Reading a Reductase Surface, One Mutation at a Time

The surface covered here is a broad, mostly greasy patch on 3-oxoacyl-[acyl-carrier-protein] reductase, an enzyme of fatty acid synthesis. Helices rich in alanine, leucine and methionine lie beside a strand that can pair with a strand from a partner, and a few charged and polar groups sit among them. The binder is a small protein of 73 residues. All structures here are computed models, and whether each change helps or hurts binding is likewise a computer prediction that no experiment has confirmed.

Target sequence: MTDEQFKAMYDVHCEAPFRLIRAAAPLMRDAGKREMRERGAATPRSIINVSSTSGIHGNAGQVNYAMAKMGVVGMTKTVAKEWGAFGVRCNAIAYGMIATRLIGDKSSGESITVGGKKIALGIPGQSSPRESPALMLTPLRRPGEVSEAAGAMLMLACDHSSYVTGHTLEVTGGFGI
Starting binder: MVLVRRRNPDGSVTEILVNIENEEDPVLLAIVEAFLRQLLEAARALPEPDEVPLRVVDPEGSEVLARIVRELQ

Folding the sequences together gives this model.
Amino acid sequence: MTDEQFKAMYDVHCEAPFRLIRAAAPLMRDAGKREMRERGAATPRSIINVSSTSGIHGNAGQVNYAMAKMGVVGMTKTVAKEWGAFGVRCNAIAYGMIATRLIGDKSSGESITVGGKKIALGIPGQSSPRESPALMLTPLRRPGEVSEAAGAMLMLACDHSSYVTGHTLEVTGGFGI
Amino acid sequence: MVLVRRRNPDGSVTEILVNIENEEDPVLLAIVEAFLRQLLEAARALPEPDEVPLRVVDPEGSEVLARIVRELQ
Repeated sequence: MTDEQFKAMYDVHCEAPFRLIRAAAPLMRDAGKREMRERGAATPRSIINVSSTSGIHGNAGQVNYAMAKMGVVGMTKTVAKEWGAFGVRCNAIAYGMIATRLIGDKSSGESITVGGKKIALGIPGQSSPRESPALMLTPLRRPGEVSEAAGAMLMLACDHSSYVTGHTLEVTGGFGI
Repeated sequence: MVLVRRRNPDGSVTEILVNIENEEDPVLLAIVEAFLRQLLEAARALPEPDEVPLRVVDPEGSEVLARIVRELQ
């Protein structure tokens, strides 16, 4: 792994999320601070970052990606601590195997995302889905659906999780426990 | 980066920021699109529906996210 290869992962997966948080400060932190000063209560705000199971559990061959995605975890906790008084929650989410499937296209293979990498579940034209080794290590014994993954993101966003901040939620079907 | 306003059932408003930029993972993009669609559908179902502005909040912008947001609205 060259220094350029390492830096590229760091730039995309660690520095870019930070730059976005910094750009959001006027709209989130500063707005909440003003609301606390003027009204004694801030509009509830929720930041959802994306981390990775490769950082949380480790993954062979991904040391740069894993380091970058753990940087996101540290940033999540820090922003939660600093912006919480202004009504801003900050959490991260790390997805396991999530299936995407093109309805009506039987030549397309199913794929999953593990640690930010897309892994095909089957071979186009073979027709038979196969269990991957990662799927055998998943307690729910299936990939998650896109709607299930979106639902978990919604849970972190909505007021039913109003006491959840600084957390990294794994949405994995139990993979990695 | 996408900023979303969500009206809660009690009439209060929550603002949500989903922090992704330059993400090339098509699965993650599909998840974010599904999430935004669910939020828009929920907002439109309220007794007094709001226009829920989705916008990309980033001076350097993501063209992929901007297209997704535009197509949803």

On the target, the strand runs from R45 to S52. One helical face offers L20, A23, A24, L27 and M28; another offers A149, A150, M153, L154 and A157. Y95 and I98 lie close by. In the starting model, the binder's strand 2 pairs with the target strand through L17 and N19, while E15 forms a salt bridge with R45. Binder helix 1 sets F35 against A150, M153, L154 and A157. Each candidate below is compared with the working design, which at first is the starting binder.

1. Q: What does I20V/L28Q do? Binder I20, on strand 2, only grazes target L20 and V50. Binder L28, on helix 1, rests against V50.
A: The candidate comes out ahead in the prediction, and both mutations join the working design. V20 still brushes V50. Q28 now lies against V50, S51 and Y95, and its backbone hydrogen-bonds to Y95. A polar, uncharged side chain may suit the neighborhood of S51 and Y95, though the two mutations are not tested apart.

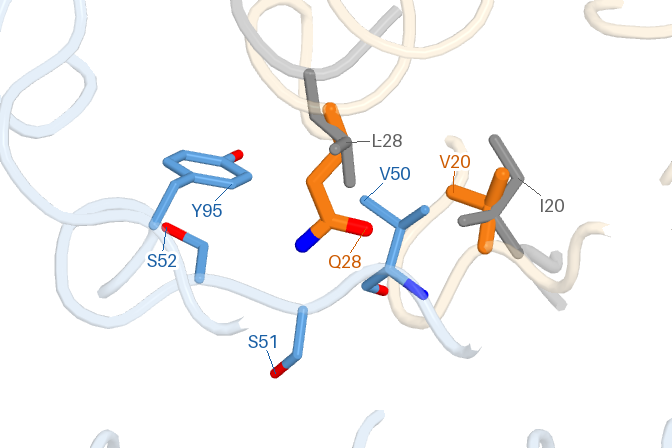
Close-up of L28Q and I20V near target V50, S51, S52 and Y95, with the old side chains gray, the new ones orange and the target blue. Throughout, dashed lines are the polar contacts of just the one model drawn; the discussion ignores those that don't recur across predictions.

2. Q: Can two acids trade sizes, as in E15D/D25E? On strand 2, E15 pairs by backbone with target P44 and S46 and forms a salt bridge with R45. In the loop before helix 1, D25 hydrogen-bonds to Y95.
A: This one scores far below the working design, which stays as it is. D15 keeps the contacts of E15, salt bridge included. E25 loses the bond to Y95 and merely grazes Y65, while nearby E21 loses its bonds to V50 and S51. The longer acid may fit poorly at position 25, but the pair is not separated.

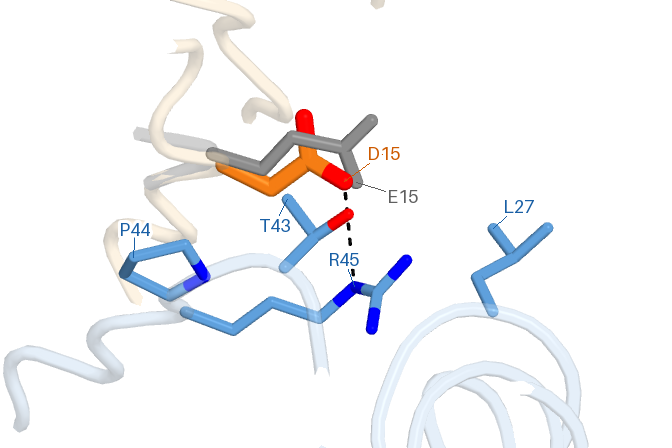
Close-up of E15D with target L27, T43, P44 and R45.

3. Q: How does helix 1 take V27T/Q28K/F35Y? V27 touches target Y95, I98 and T100; Q28 covers V50, S51 and Y95; F35 sits against M153, L154 and A157.
A: The candidate falls far behind in the prediction, and none of the three is kept. T27 retains only I98. K28 holds on to V50 but comes near K69, another positive charge. Y35 meets A150, M153 and L154, without A157. Repulsion between the lysines is one plausible cost, yet the blame cannot be divided among three mutations.

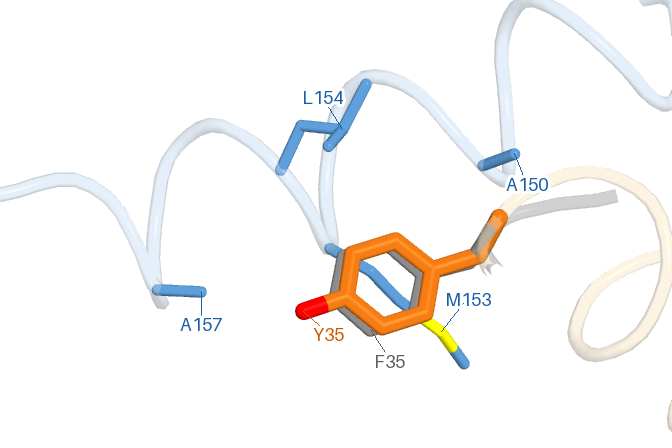
Close-up of F35Y with target A150, M153, L154 and A157.

4. Q: What if two side chains grow at once, in T14R/V27W? T14, on strand 2, rests on target P44. V27, on helix 1, meets Y95, I98 and T100.
A: Far below the working design is where this candidate scores, so nothing changes. R14 still covers P44 and adds a salt bridge with D159. W27 touches Y95 and T113 but gives up I98 and T100. The bulk of tryptophan may be hard to place here, and any gain from the new salt bridge does not rescue the pair.

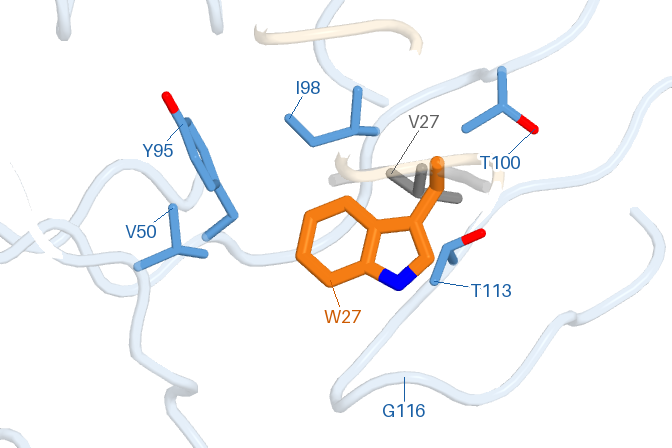
Close-up of V27W with target V50, Y95, I98, T100, T113 and G116.

5. Q: Does an aromatic ring work at position 28, in M1I/Q28Y? M1, in the opening loop, covers target L20, A23 and A24. Q28 lies against V50, S51 and Y95, with a backbone hydrogen bond to Y95.
A: The prediction puts this candidate far behind, and the working design stands. I1 reaches only L20. Y28 touches V50 and Y95, and its side chain now bonds to the backbone of Y95, but S51 is lost. The backbone bonds from N19 and E21 to V50 also vanish. Tyrosine's extra size may disturb this region, though M1I could contribute.

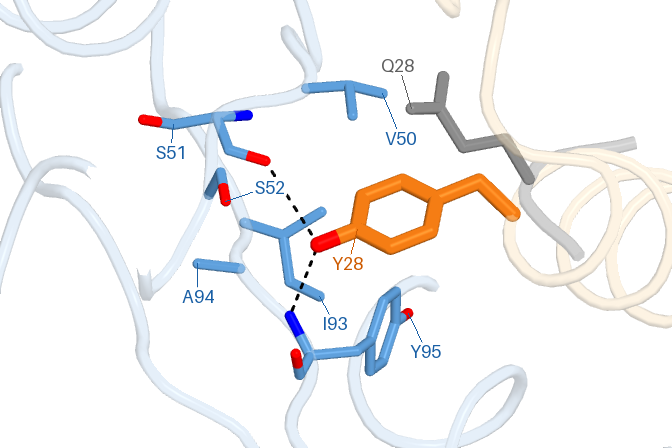
Close-up of Q28Y with target V50, S51, S52, I93, A94 and Y95.

6. Q: Is there room for a tyrosine further along helix 1, with L39Y? L39 only brushes target L154.
A: The candidate scores level with the working design, which is left unchanged. Y39 has no steady contact with the target in this model. Since the leucine was touching so little, there was probably little to lose.

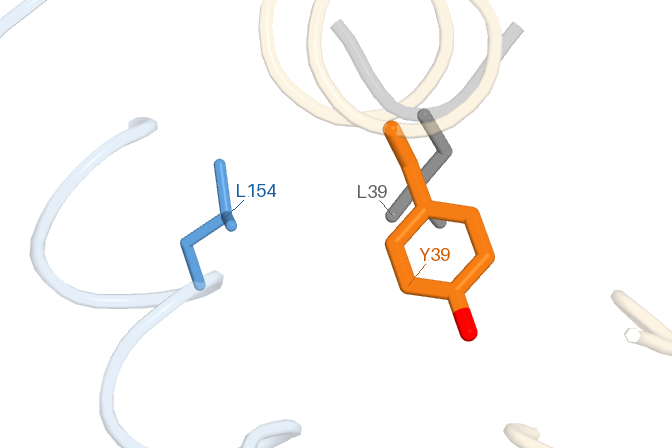
Close-up of L39Y with target L154.

7. Q: What does a positive charge do on strand 1, with N8R? N8 lies against target D159.
A: It comes out ahead in the prediction, and R8 joins the working design. The new side chain forms a salt bridge with D159. Opposite charges offer a simple likely reason, and with only one mutation made, the predicted gain belongs to N8R.

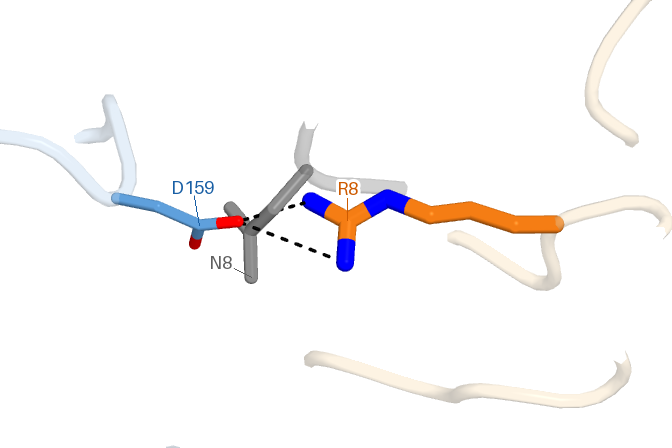
Close-up of N8R with target D159, the old binder laid onto the new pose.

8. Q: Can strand 2 and the loop after it do with less polarity, in T14V/E21A? T14 covers target P44. E21 pairs by backbone with V50, hydrogen-bonds to S51 and also touches V72.
A: The candidate scores far below the working design, and neither mutation is kept. V14 still covers P44. A21 instead rests near A16 and P17, with both hydrogen bonds gone, and N19 loses its backbone bond to V50. Alanine has no polar side chain to offer S51, so E21A is the likelier burden, though this is not isolated.

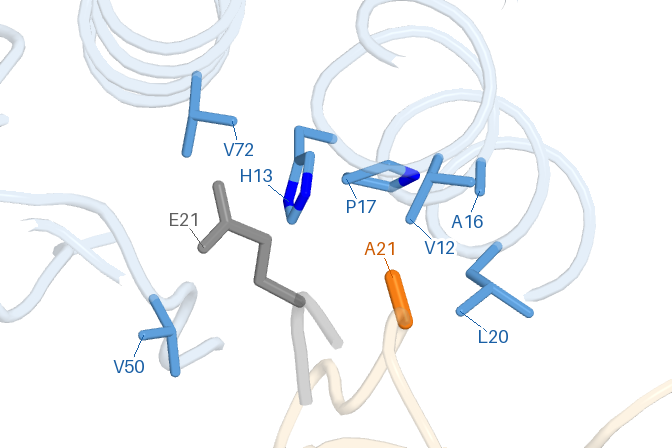
Close-up of E21A with target V12, H13, A16, P17, L20, V50 and V72.

9. Q: Will a flexible greasy side chain replace a ring, in F35M/E60K? F35, on helix 1, fills in against target A150, M153, L154 and A157. E60, in a loop, has no steady contact.
A: The prediction places it behind, and the working design is retained. M35 keeps A150 and M153 but not L154 or A157. K60 sits near R19, which carries the same charge. Either the smaller contact or the repulsion could explain the drop; the test cannot say which.

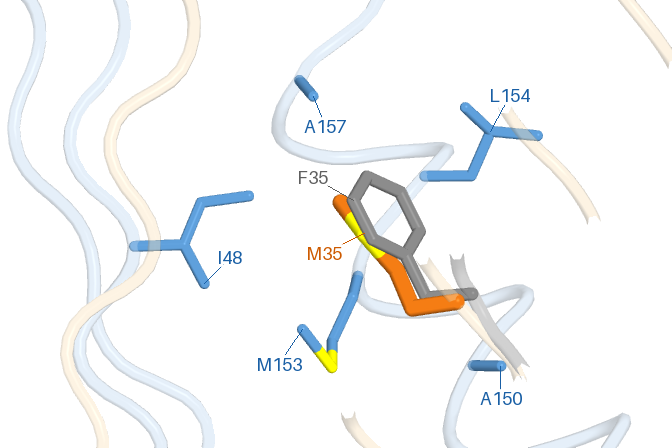
Close-up of F35M with target I48, A150, M153, L154 and A157.

10. Q: What comes of T14V/L39Y/A42E? T14 rests on target P44, L39 lies against L154, and A42, also on helix 1, touches nothing on the target.
A: This candidate scores above the working design, so all three mutations are carried forward. V14 keeps P44, Y39 keeps L154, and E42 just grazes L154. Elsewhere, D25 hydrogen-bonds to Y95, and V27 and Q28 both touch it. L39Y alone made no difference earlier, so the gain may come from the other two or from the combination; the direct contacts do not settle it.

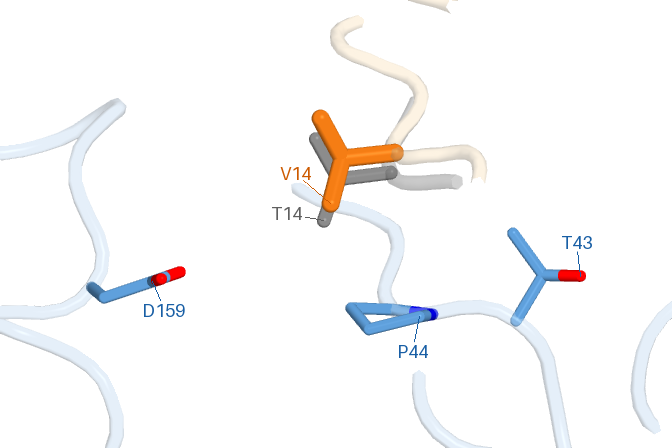
Close-up of T14V with target T43, P44 and D159.

11. Q: Does shortening the loop acid matter, with E60D? E60 grazes target R19.
A: It drops far behind in the prediction, and E60 stays. D60 actually gains a salt bridge with R19, while V13 loses T43 and F35 loses A150. The contacts do not readily explain so large a fall. A new salt bridge is evidently no guarantee of a better predicted binder.

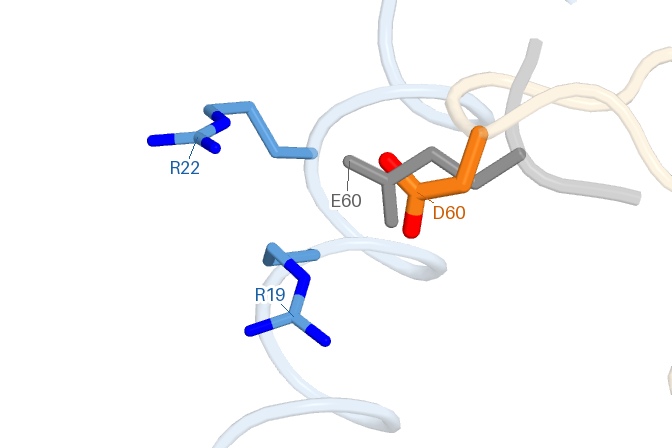
Close-up of E60D with target R19 and R22.

12. Q: How tolerant are three scattered sites, in N19T/V57Y/E71D? N19, on strand 2, pairs by backbone with target I48 and V50, hydrogen-bonds to N49 and touches L20. V57, in a loop, covers L27. E71, on helix 2, has no target contact.
A: The candidate scores about level, and the working design remains as it was. T19 keeps the backbone pairing and the bond to N49, Y57 still covers L27, and D71 touches nothing. Threonine is also polar, which may be why it can stand in for asparagine here.

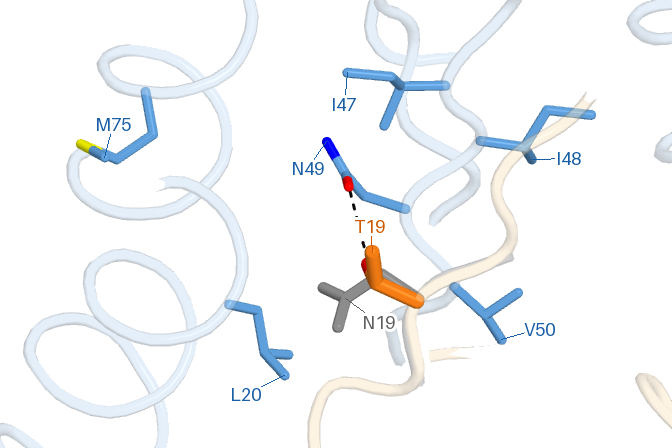
Close-up of N19T with target L20, I47, I48, N49, V50 and M75.

13. Q: Is a residue that never meets the target free to change, as in L40Q? L40, on helix 1, has no steady target contact.
A: The prediction sets this candidate far behind, and L40 stays. Q40 has no target contact either, yet D25, V27 and Q28 all lose their contacts with Y95. The leucine may help hold the binder's own greasy interior together, an idea the target contacts alone cannot confirm.

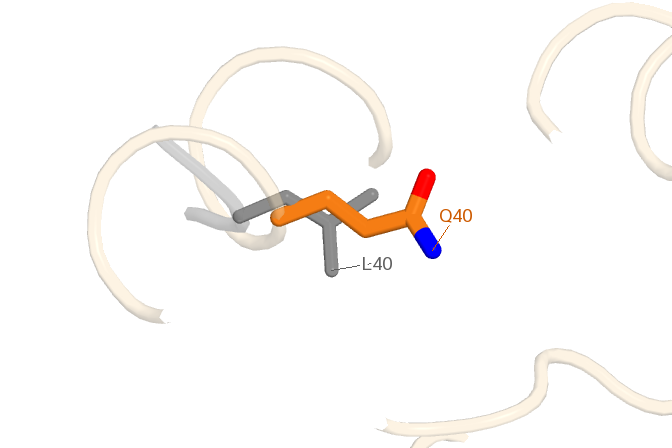
Close-up of L40Q, with no target residue close enough to be drawn.

14. Q: What does more polarity along helix 1 bring, in F35Y/Y39R? F35 covers target A150, M153, L154 and A157, and Y39 lies against L154.
A: It scores below the working design, and both mutations are dropped. Y35 loses A157 but keeps the other three; R39 still touches L154. Away from the mutations, D25 loses its hydrogen bond to Y95. Tyrosine's added hydroxyl may be unwelcome on such a greasy surface, though R39 could share the cost.

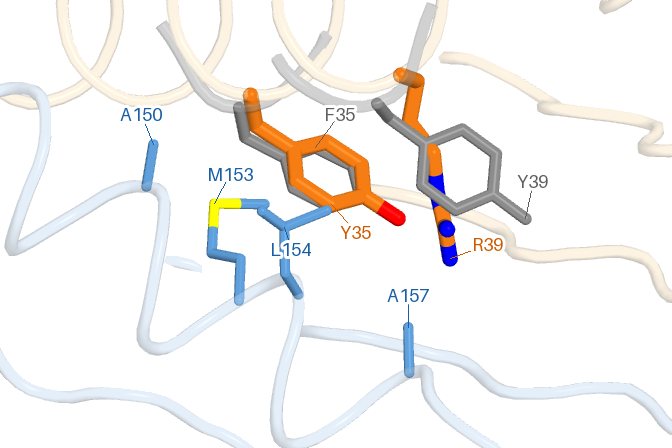
Close-up of F35Y and Y39R with target A150, M153, L154 and A157.

15. Q: Can the middle of strand 2 carry larger side chains, in L17M/V18F? L17 touches target A24, M28 and I47 and pairs by backbone with S46 and I48. V18 lies against M153.
A: The candidate comes out far behind in the prediction, leaving the working design intact. M17 keeps the backbone pairing but loses I47; F18 adds I48 to M153. Meanwhile E21 loses its backbone bond to V50. Phenylalanine's bulk may crowd the strand, but the two mutations are not separated.

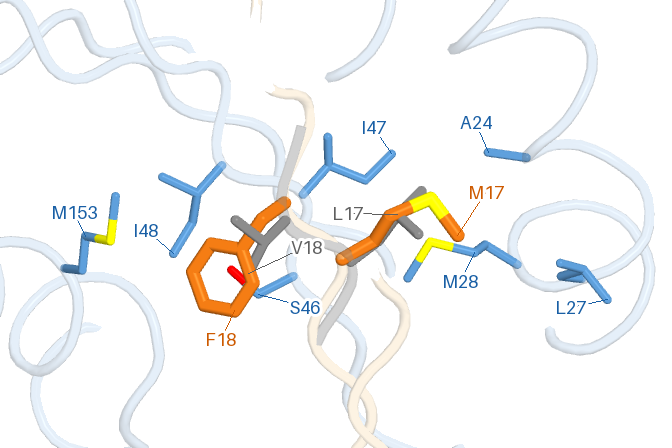
Close-up of L17M and V18F with target A24, L27, M28, S46, I47, I48 and M153.

16. Q: What happens with a charge at the first residue, in M1E/E60I/E71N? M1 covers target L20 and A23, E60 grazes R19, and E71 has no target contact.
A: This candidate scores below the working design, and none of its mutations is kept. E1 holds only L20, I60 now rests against R19, and N71 touches nothing. D25 also loses its bond to Y95. A charged side chain probably suits L20 and A23 less well than methionine does, though E60I may matter too.

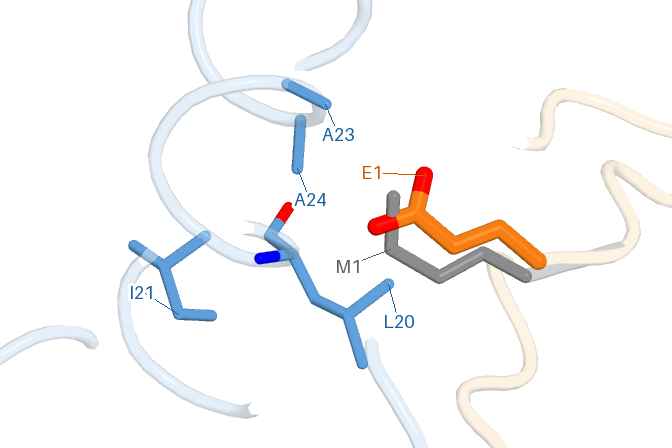
Close-up of M1E with target L20, I21, A23 and A24.

17. Q: Does the start of strand 2 accept an acid, with V13E? V13 lies against target T43.
A: The two designs come out level in the prediction, and V13 is retained. E13 only grazes T43 and P44, while P59 picks up A23. The valine's contact with T43 is small, so exchanging it probably costs little.

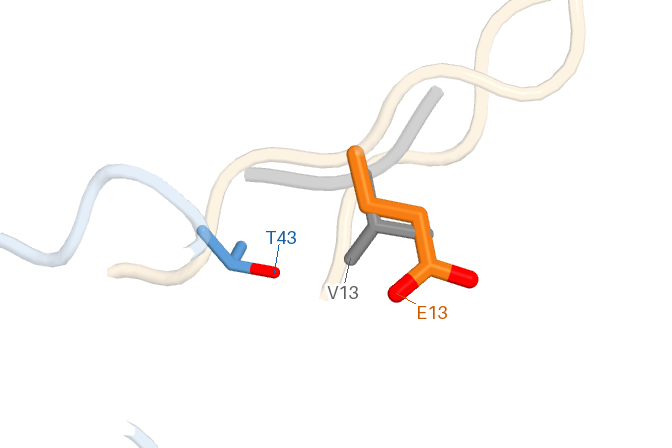
Close-up of V13E with target T43.

The best design is therefore the working design left after the last candidate. It carries I20V, L28Q, N8R, T14V, L39Y and A42E, and it scores far above the starting binder, with a confidently modelled interface.

Final binder: MVLVRRRRPDGSVVEILVNVENEEDPVQLAIVEAFLRQYLEEARALPEPDEVPLRVVDPEGSEVLARIVRELQ

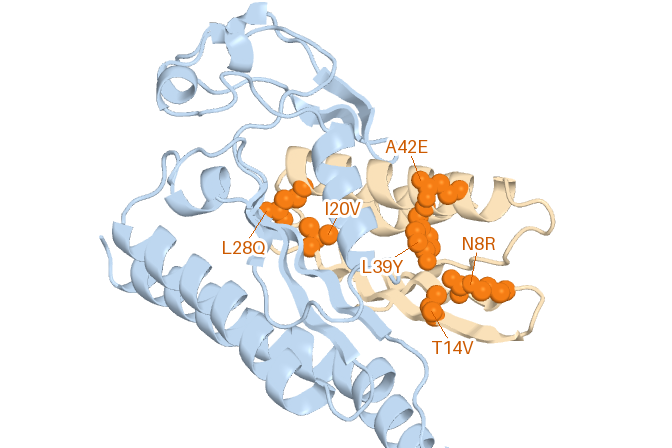
The whole final complex, with the target pale blue, the binder pale orange and the side chains that differ from the start shown as orange spheres.

What does this target want from a binder? The predictions favor a strand that pairs by backbone with the target from P44 to V50, as E15, L17, N19 and E21 do. Along it, position 17 favors leucine facing A24, M28 and I47, and position 19 a polar residue that can bond to N49. E15 answers the charge of R45, and an acid at 21 with a bond to S51 looks worth keeping.

On helix 1, position 35 favors phenylalanine against A150, M153, L154 and A157; tyrosine and methionine there appeared only in losing combinations. Around Y95, the best model uses D25, V27 and Q28, and every replacement tried at these three positions fell behind, always alongside other mutations. Position 8 favors a positive charge facing D159, the clearest single lesson. Positions 13 and 39 look more forgiving.

The predictions advise against putting a positive charge near K69 or R19, forcing bulk into positions 27 or 28, and assuming that a new salt bridge must help. They also advise leaving L40 and E60 alone: each lost heavily when changed by itself, for reasons the contacts do not show.